# Fitting an antibody to a polar site on an Mth938-like protein

A surface rich in polar and charged groups is awkward to bind, because each group stripped of water needs a new partner in the right place. The Mth938-like domain-containing protein from Alphaproteobacteria poses this problem to an antibody Fv. All structures and binding outcomes here are computational estimates, and none has been measured.

Target sequence: MSEDKTQIIDLLKTSNKKPTVIRNHSEKGFFVDNRLYQHSIIIDTFSVRKWKLRNKKIEESDFNFLDNLNSYPELVLLGVGNIIEEPFFEIRSKMSKLSIPIEIMTTPAACRTWNVLLSEGRNSLACIKHEY

Starting antibody: VH: QVQLQESGPGLVKPSETLSLTCAVSGYSVSGFASLGWIRQPPGKGLEWIGSIRNDGSTKYNPSLKSRVTISVDTSKNQFSLKLSSVTAADTAVYYCAGVRSSIGLPDNWGQGTLVTVSS VL: QSVLTQPPSVSAAPGQKVTISCSGSSSNIGEETVSWYQQLPGTAPKKLIYDDDERPSGIPDRFSGSKSGTSATLGITGLQTGDEADYYCGTIDSSLGRVFGGGTKLEIK

A model of the two together, with the target as the first chain:
């Protein structure tokens, strides 16, 4: 996306933020904008932070951070690694109770989908497991 | 450039309501994930008072919860704090603040305004 | 008393390095990310570190953060007289909401 309009440039300056575009995912981690993150990530429009997975398997408790969010997203995108190994019923149930839609997919798919959601200006949050 | 500026009375009598407004310029109050208030008694540390999310829901410091109201006026691009039944212990510098990310602590802070509670 | 414990003060000479600790518990630092703020005399706090070890744009790399278990550390190298300030850690507590440490005064001697 080219930054060529005065209004867009002004919004970016007043926002003091660069878009959190996932440019690559490799064995070393996620390359978001111009930074390498060598771990699983929680990402929104304005920030990237470490997602501390408690165990190898993604569990309901790995989403406790949602209770303390500054705002609730329209959608949670979940990247589960290289394969989808289970239906994640407990996680889907937690999200349903919070009334937050969740889309579960592989990590490569989540990276691509995140960039699309970001380009559409969606108020989304992604939790993406680093597995390579 | 995003700026936040507190305003309100610098002196409040005990038992009355402390009322502050934060004016936001260079950015919409609606663009913040949450807006909040932090205070600092003279010579002491920072204490979170509470926050309001862009959906209108609030979270308050449990020690203050019964006395705190935070609200937003989008038409004026402002948000406010009311702290009822004040005592000398409520004397502090009051900061308004905002955070744009759904995760974390405030990025944007006002300059702070001293409010003294005294007869 | 804050649930996050910081030393009241630390001191060092210009050019040296210093660390500032922040001790919490499993209900805050153990589960949530840590931010660090610098407060220069007479000014509002300024974020130095977020997400345990990330620097906002414009913060020099001589400021660093780390976390282990329920404790966090701010490191400052190449100390300058302009670094004389109060430093606060902050995080989210499961029952108290947003919490800050008591603050550490850095003196440059």

Numbering is sequential along each chain. Antibody residues are marked VH or VL, and unmarked residues belong to the target. The starting design, which is the first lead, surrounds Asn70 and reaches Asp44 and Ser47 with CDR-H3.

## 1. How does VH A33T alter the way the binder recognises the target?

Predicted recognition worsens sharply. VH Ala33 in CDR-H1 rests against Asn70, and with threonine the complex cannot be modelled reliably. A branched side chain may be too bulky here.

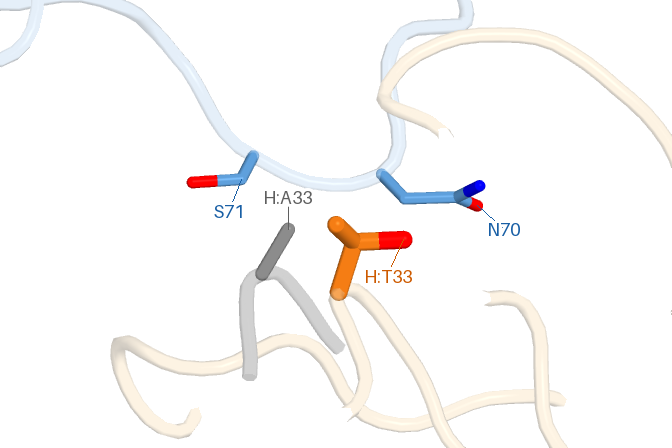
VH A33T beside Asn70 and Ser71, with the old side chain gray, the new one orange and target residues blue. In every panel, a dashed line is a polar contact in that particular model; only those that persist from model to model count as bonds in the text.

## 2. Does VH Y27E improve complementarity at the interface with the target?

Yes, predicted binding improves greatly, and this becomes the current lead. In CDR-H1, VH Tyr27 only grazes Phe46, while glutamate lies loosely by Asn16 and Lys17. Elsewhere, VH Ala33 replaces VH Arg100 against Phe46, and VH Ser101 trades a hydrogen bond to Asp44 for one to Arg49. Attraction to Lys17 may help, but such faint contact hardly explains the gain.

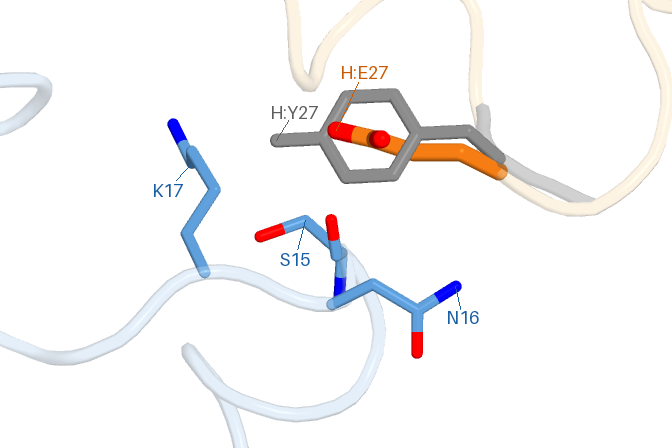
VH Y27E with Ser15, Asn16 and Lys17, the old binder overlaid on the new pose.

## 3. Is VH E27S harmful or helpful?

Harmful, the prediction suggests. Serine keeps no lasting contact where glutamate brushes Asn16 and Lys17, and VL Asp51 loses a hydrogen bond to the Lys50 backbone. Glutamate's charge or reach therefore seems to matter, beyond the removal of tyrosine. VH Glu27 stays.

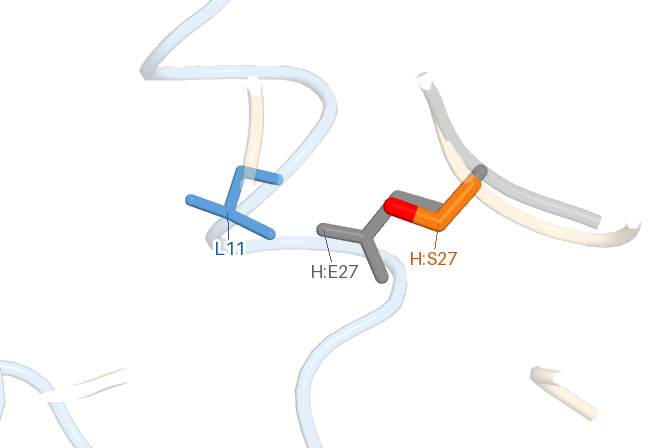
VH E27S with Leu11, the old binder overlaid on the new pose.

## 4. How does VH R100Q/VL E54Q alter recognition of the target?

Predicted recognition improves, and both substitutions join the lead. VH Arg100 in CDR-H3 only skims Phe46 and Ser47, whereas glutamine nestles among Leu11, Ser15, Lys17 and Phe46 and hydrogen-bonds to Ser15. A neutral amide plausibly suits Lys17 better than another positive charge does.

In CDR-L2, VL Gln54 gives up the salt bridge to Arg35. The binder also shifts, bringing VH Glu27 against Leu11, though near the like-charged Asp10. Neither substitution can be credited alone.

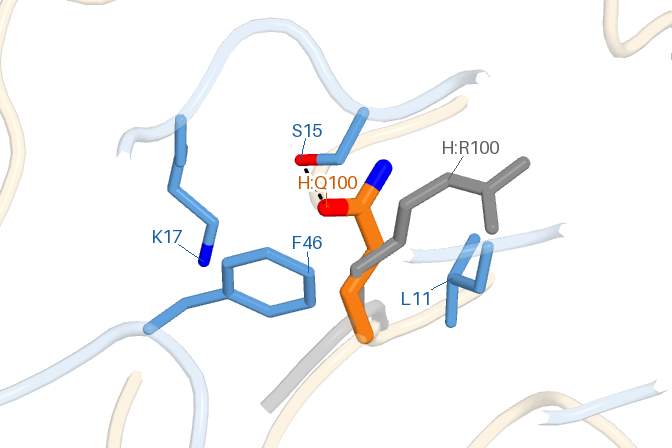
VH R100Q with Leu11, Ser15, Lys17 and Phe46, the old binder overlaid on the new pose.

## 5. Does VH S30R/D107S improve complementarity with the target?

No, predicted binding becomes much weaker. VH Ser30 in CDR-H1 lightly touches Gln7, and VH Asp107 in CDR-H3 forms a salt bridge with Lys17. Neither replacement holds a contact, and VH Gln100 lets go of Ser15 and Lys17. Losing the acid is a plausible cause, though the arginine may contribute.

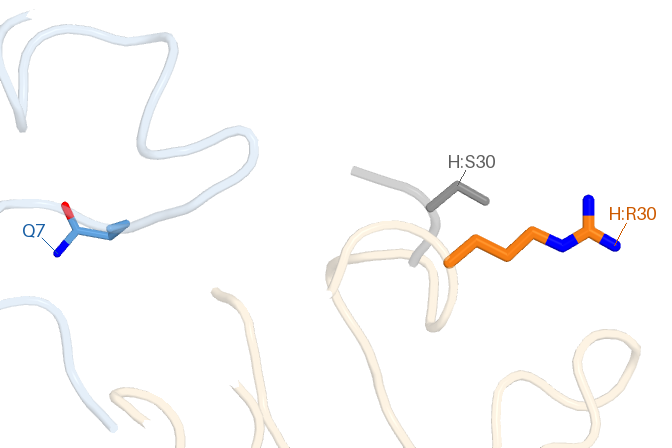
VH S30R with Gln7.

## 6. Is VH S28K/D107E harmful or helpful?

Very harmful, according to the model. VH Glu107 preserves the Lys17 salt bridge, but VH Lys28 loses the contact that serine makes from CDR-H1 to Gln7. VH Gln100 also sits less closely against Ser15 and Lys17. Keeping the charge pair is evidently not enough here.

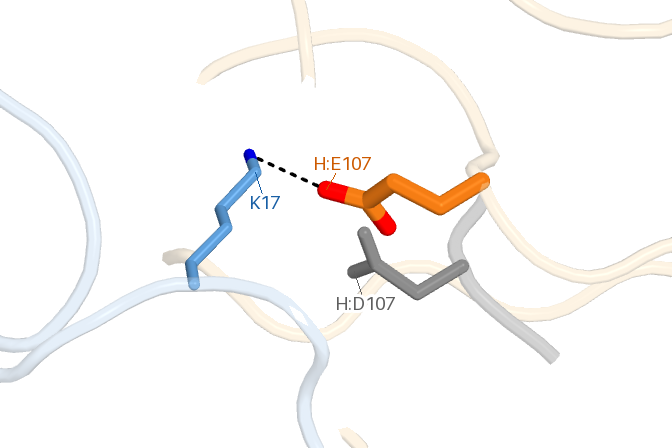
VH D107E with Lys17.

## 7. How does VL S57D alter the way the binder recognises the target?

Computed recognition deteriorates greatly. VL Ser57 in CDR-L2 hydrogen-bonds to the Asn16 backbone, including through its own main chain. Aspartate makes no stable contact, the binder moves, and VH Glu27 leaves Leu11. A carboxylate, which cannot donate hydrogen bonds as a hydroxyl does, may fit poorly beside this backbone.

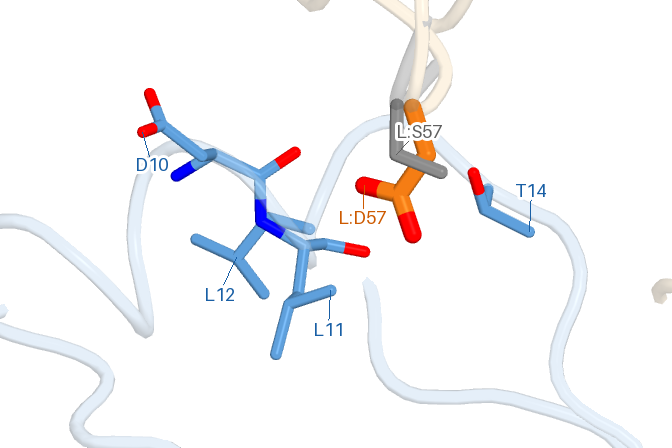
VL S57D with Asp10, Leu11, Leu12 and Thr14, the old binder overlaid on the new pose.

## 8. Does VH S102M/VL E31D improve complementarity at the interface?

Yes, binding is predicted to improve, and the pair enters the lead. In CDR-H3, methionine keeps the main-chain hydrogen bonds of VH Ser102 to Asp44 and Asn70. It exchanges serine's contacts with Leu69 and Ser71 for a snug fit among Asp44, Pro73, Asn123, Ser124 and Leu125. A flexible nonpolar chain seems suited to this partly hydrophobic hollow.

In CDR-L1, VL Asp31 retains the Lys52 salt bridge and adds a hydrogen bond from its backbone to Arg49. Either substitution could supply the gain.

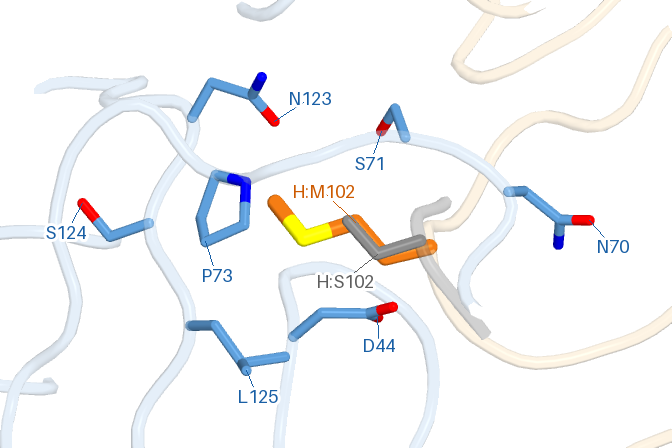
VH S102M with Asp44, Asn70, Ser71, Pro73, Asn123, Ser124 and Leu125.

## 9. Is VH S34H harmful or helpful?

Harmful, going by the prediction. Histidine lies against Asn70 just as VH Ser34 does in CDR-H1, but VH Gln100 loses its hold on Ser15, Lys17 and Phe46. The larger ring may disturb the seating of CDR-H3.

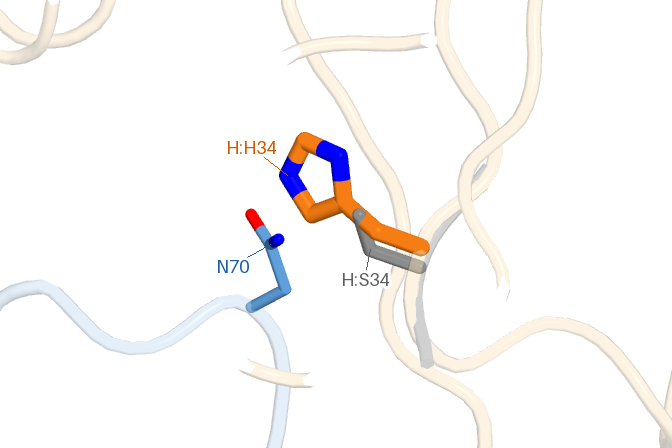
VH S34H with Asn70.

## 10. How does VH R53K/VL Y50I alter recognition of the target?

Modelled recognition is far poorer, and the pose changes. VH Arg53 in CDR-H2 hydrogen-bonds to the backbones of Asp67 and Leu69. Lysine keeps the Leu69 bond but misses Asp67, perhaps because it lacks arginine's broad donor group. In the framework, VL Tyr50 lies along Lys17 and bonds to the Lys18 backbone, while isoleucine does neither. Both losses could matter.

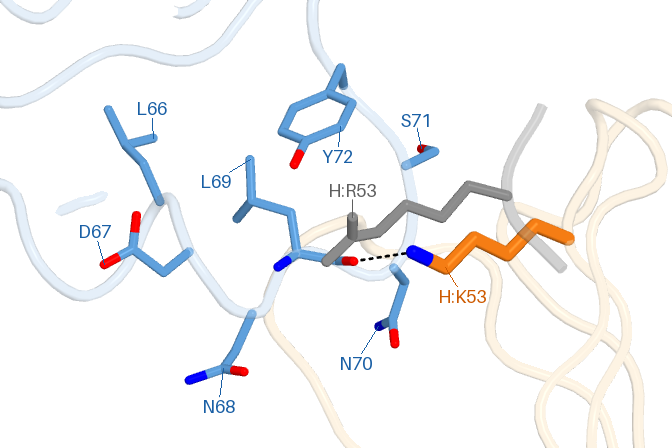
VH R53K with the target stretch from Leu66 to Tyr72.

## 11. Does VH M102W/D107E improve complementarity with the target?

No, expected binding falls steeply. Tryptophan keeps the main-chain bonds but contacts Ser71 and Tyr72 in place of Ser124 and Leu125, suggesting that its rigid ring cannot follow methionine's path. VH Glu107 retains the Lys17 salt bridge without aspartate's close packing. Since it also appears in design 6, tryptophan cannot take the blame alone.

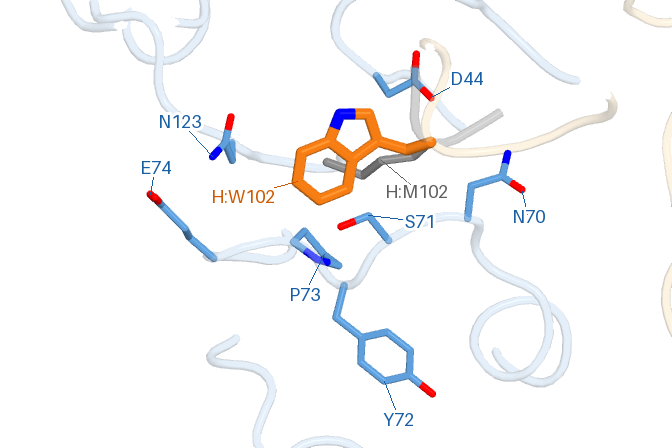
VH M102W with Asp44, Asn70, Ser71, Tyr72, Pro73, Glu74 and Asn123.

## 12. Is VH S30N/M102L harmful or helpful?

Neither, apparently: predicted binding is about the same, and the lead stands. Like serine, VH Asn30 only brushes Gln7. VH Leu102 keeps the main-chain bonds and the contacts with Asp44, Pro73 and Leu125, exchanging Asn123 and Ser124 for Ser71. Another medium-sized nonpolar side chain seems acceptable here.

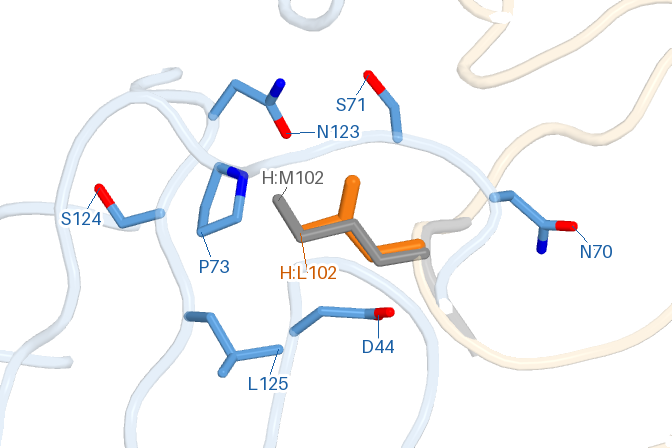
VH M102L with Asp44, Asn70, Ser71, Pro73, Asn123, Ser124 and Leu125.

## 13. How does VL G30L/P56R alter the way the binder recognises the target?

Predicted recognition suffers badly. The backbone of VL Gly30 in CDR-L1 hydrogen-bonds to Lys52, which leucine merely grazes. VL Pro56 in CDR-L2 rests on Asn16, while arginine finds no regular partner. Glycine and proline both shape loops, so either replacement might misplace the backbone.

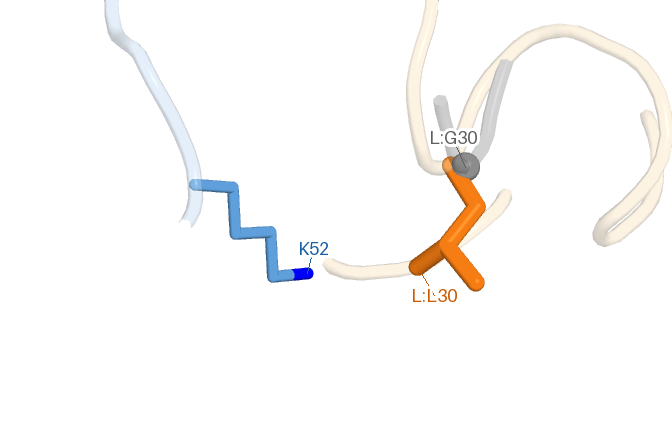
VL G30L with Lys52, the old binder overlaid on the new pose.

## 14. Does VH M102S/VL P56E improve complementarity at the interface?

No, computed binding is much worse. VH Ser102 hydrogen-bonds to Asp44 but gives up methionine's fit against Pro73 and Leu125. VL Glu56 trades proline's Asn16 contact for a salt bridge with Lys17, while VH Gln100 slips off Lys17 and Phe46. The new polar bonds apparently fail to repay the lost packing.

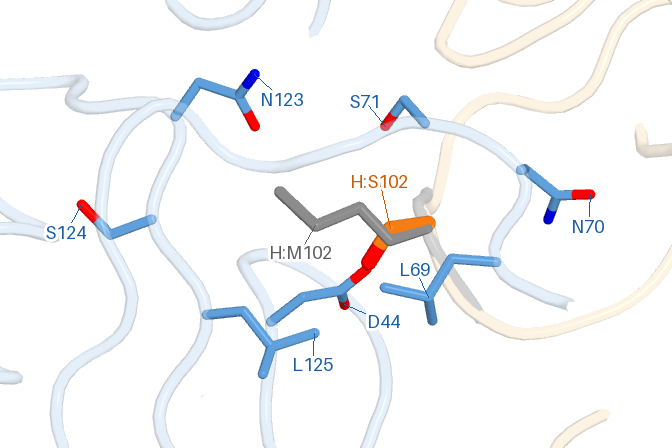
VH M102S with Asp44, Leu69, Asn70, Ser71, Asn123, Ser124 and Leu125.

## 15. Is VH G31A/VL D51W harmful or helpful?

Strongly harmful, as modelled. VL Asp51 in CDR-L2 hydrogen-bonds to Ser47 and the Val48 backbone, whereas tryptophan leans on Phe46 and the binder shifts. VH Ala31 in CDR-H1 loses glycine's faint contact with Gln7 and Leu11. The missing hydrogen bonds are a likely cost, though the two effects cannot be separated.

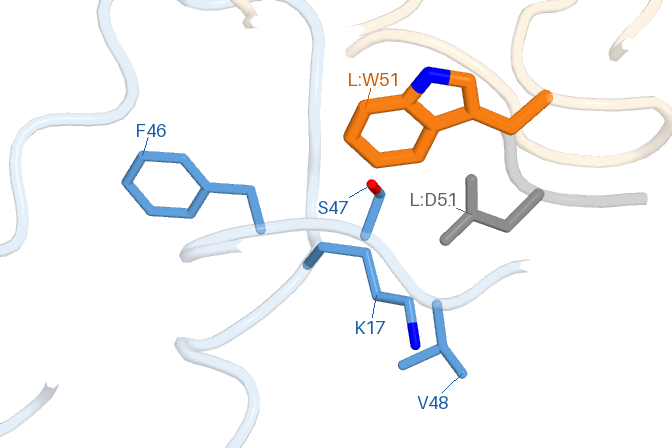
VL D51W with Lys17, Phe46, Ser47 and Val48.

## 16. How does VH S30F/S101R alter recognition of the target?

Recognition is predicted to worsen greatly. VH Ser101 in CDR-H3 hydrogen-bonds to Lys17 and Ser47. Arginine loses these bonds and lies against Phe46, keeping the main-chain link to Asn70. Its length and charge may be unwelcome near Lys17. VH Phe30 may also contribute, as it loses serine's light touch on Asp4 and Gln7.

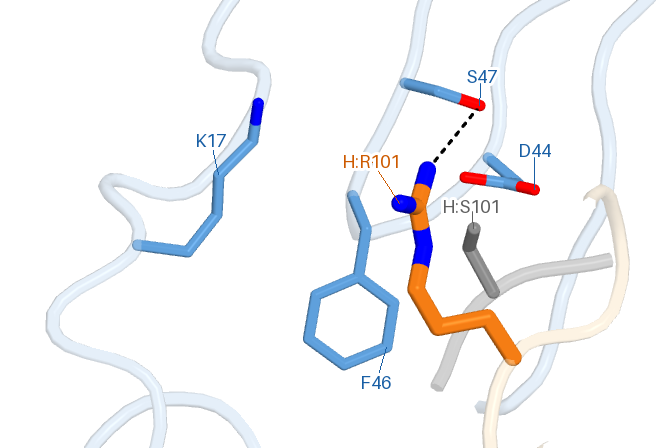
VH S101R with Lys17, Asp44, Phe46 and Ser47.

## What does this target want from a binder?

Design 8 is the best overall, carrying VH Y27E/R100Q/S102M and VL E31D/E54Q. Its interface is modelled with confidence, and its predicted binding is far better than that of the starting antibody.

Final antibody: VH: QVQLQESGPGLVKPSETLSLTCAVSGESVSGFASLGWIRQPPGKGLEWIGSIRNDGSTKYNPSLKSRVTISVDTSKNQFSLKLSSVTAADTAVYYCAGVQSMIGLPDNWGQGTLVTVSS VL: QSVLTQPPSVSAAPGQKVTISCSGSSSNIGDETVSWYQQLPGTAPKKLIYDDDQRPSGIPDRFSGSKSGTSATLGITGLQTGDEADYYCGTIDSSLGRVFGGGTKLEIK

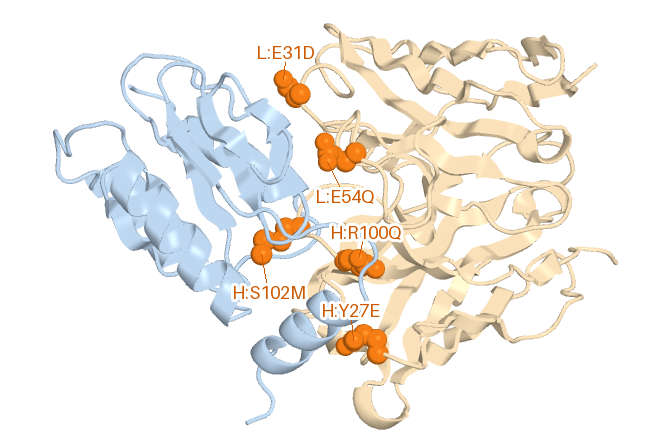
The final complex, with the target pale blue, the binder pale orange and side chains that differ from the start as orange spheres.

The predictions favor small residues at VH 33 and 34 beside Asn70, with VH Arg53 and VL Arg98 bonding to the neighbouring target backbone. The CDR-H3 main chain holds Asp44 and Asn70, and methionine, or apparently leucine, suits VH 102 against Pro73 and Leu125.

Around Lys17, the favored arrangement is neutral VH Gln100, small polar VH Ser101, acidic VH Asp107 and aromatic VL Tyr50, with VL Pro56 and Ser57 at Asn16. Glutamate outperforms tyrosine and serine at VH 27. VL Asp31 pairs with Lys52, and VL Asp51 bonds to Ser47 and Val48. Much of this rests on paired substitutions, so individual preferences remain tentative.

The predictions argue against extra bulk beside Asn70, against removing backbone hydrogen bonds, and against counting on a salt bridge to offset lost packing. Many weaker designs also loosen VH Gln100, even through distant substitutions, so its fit beside Ser15, Lys17 and Phe46 is worth preserving.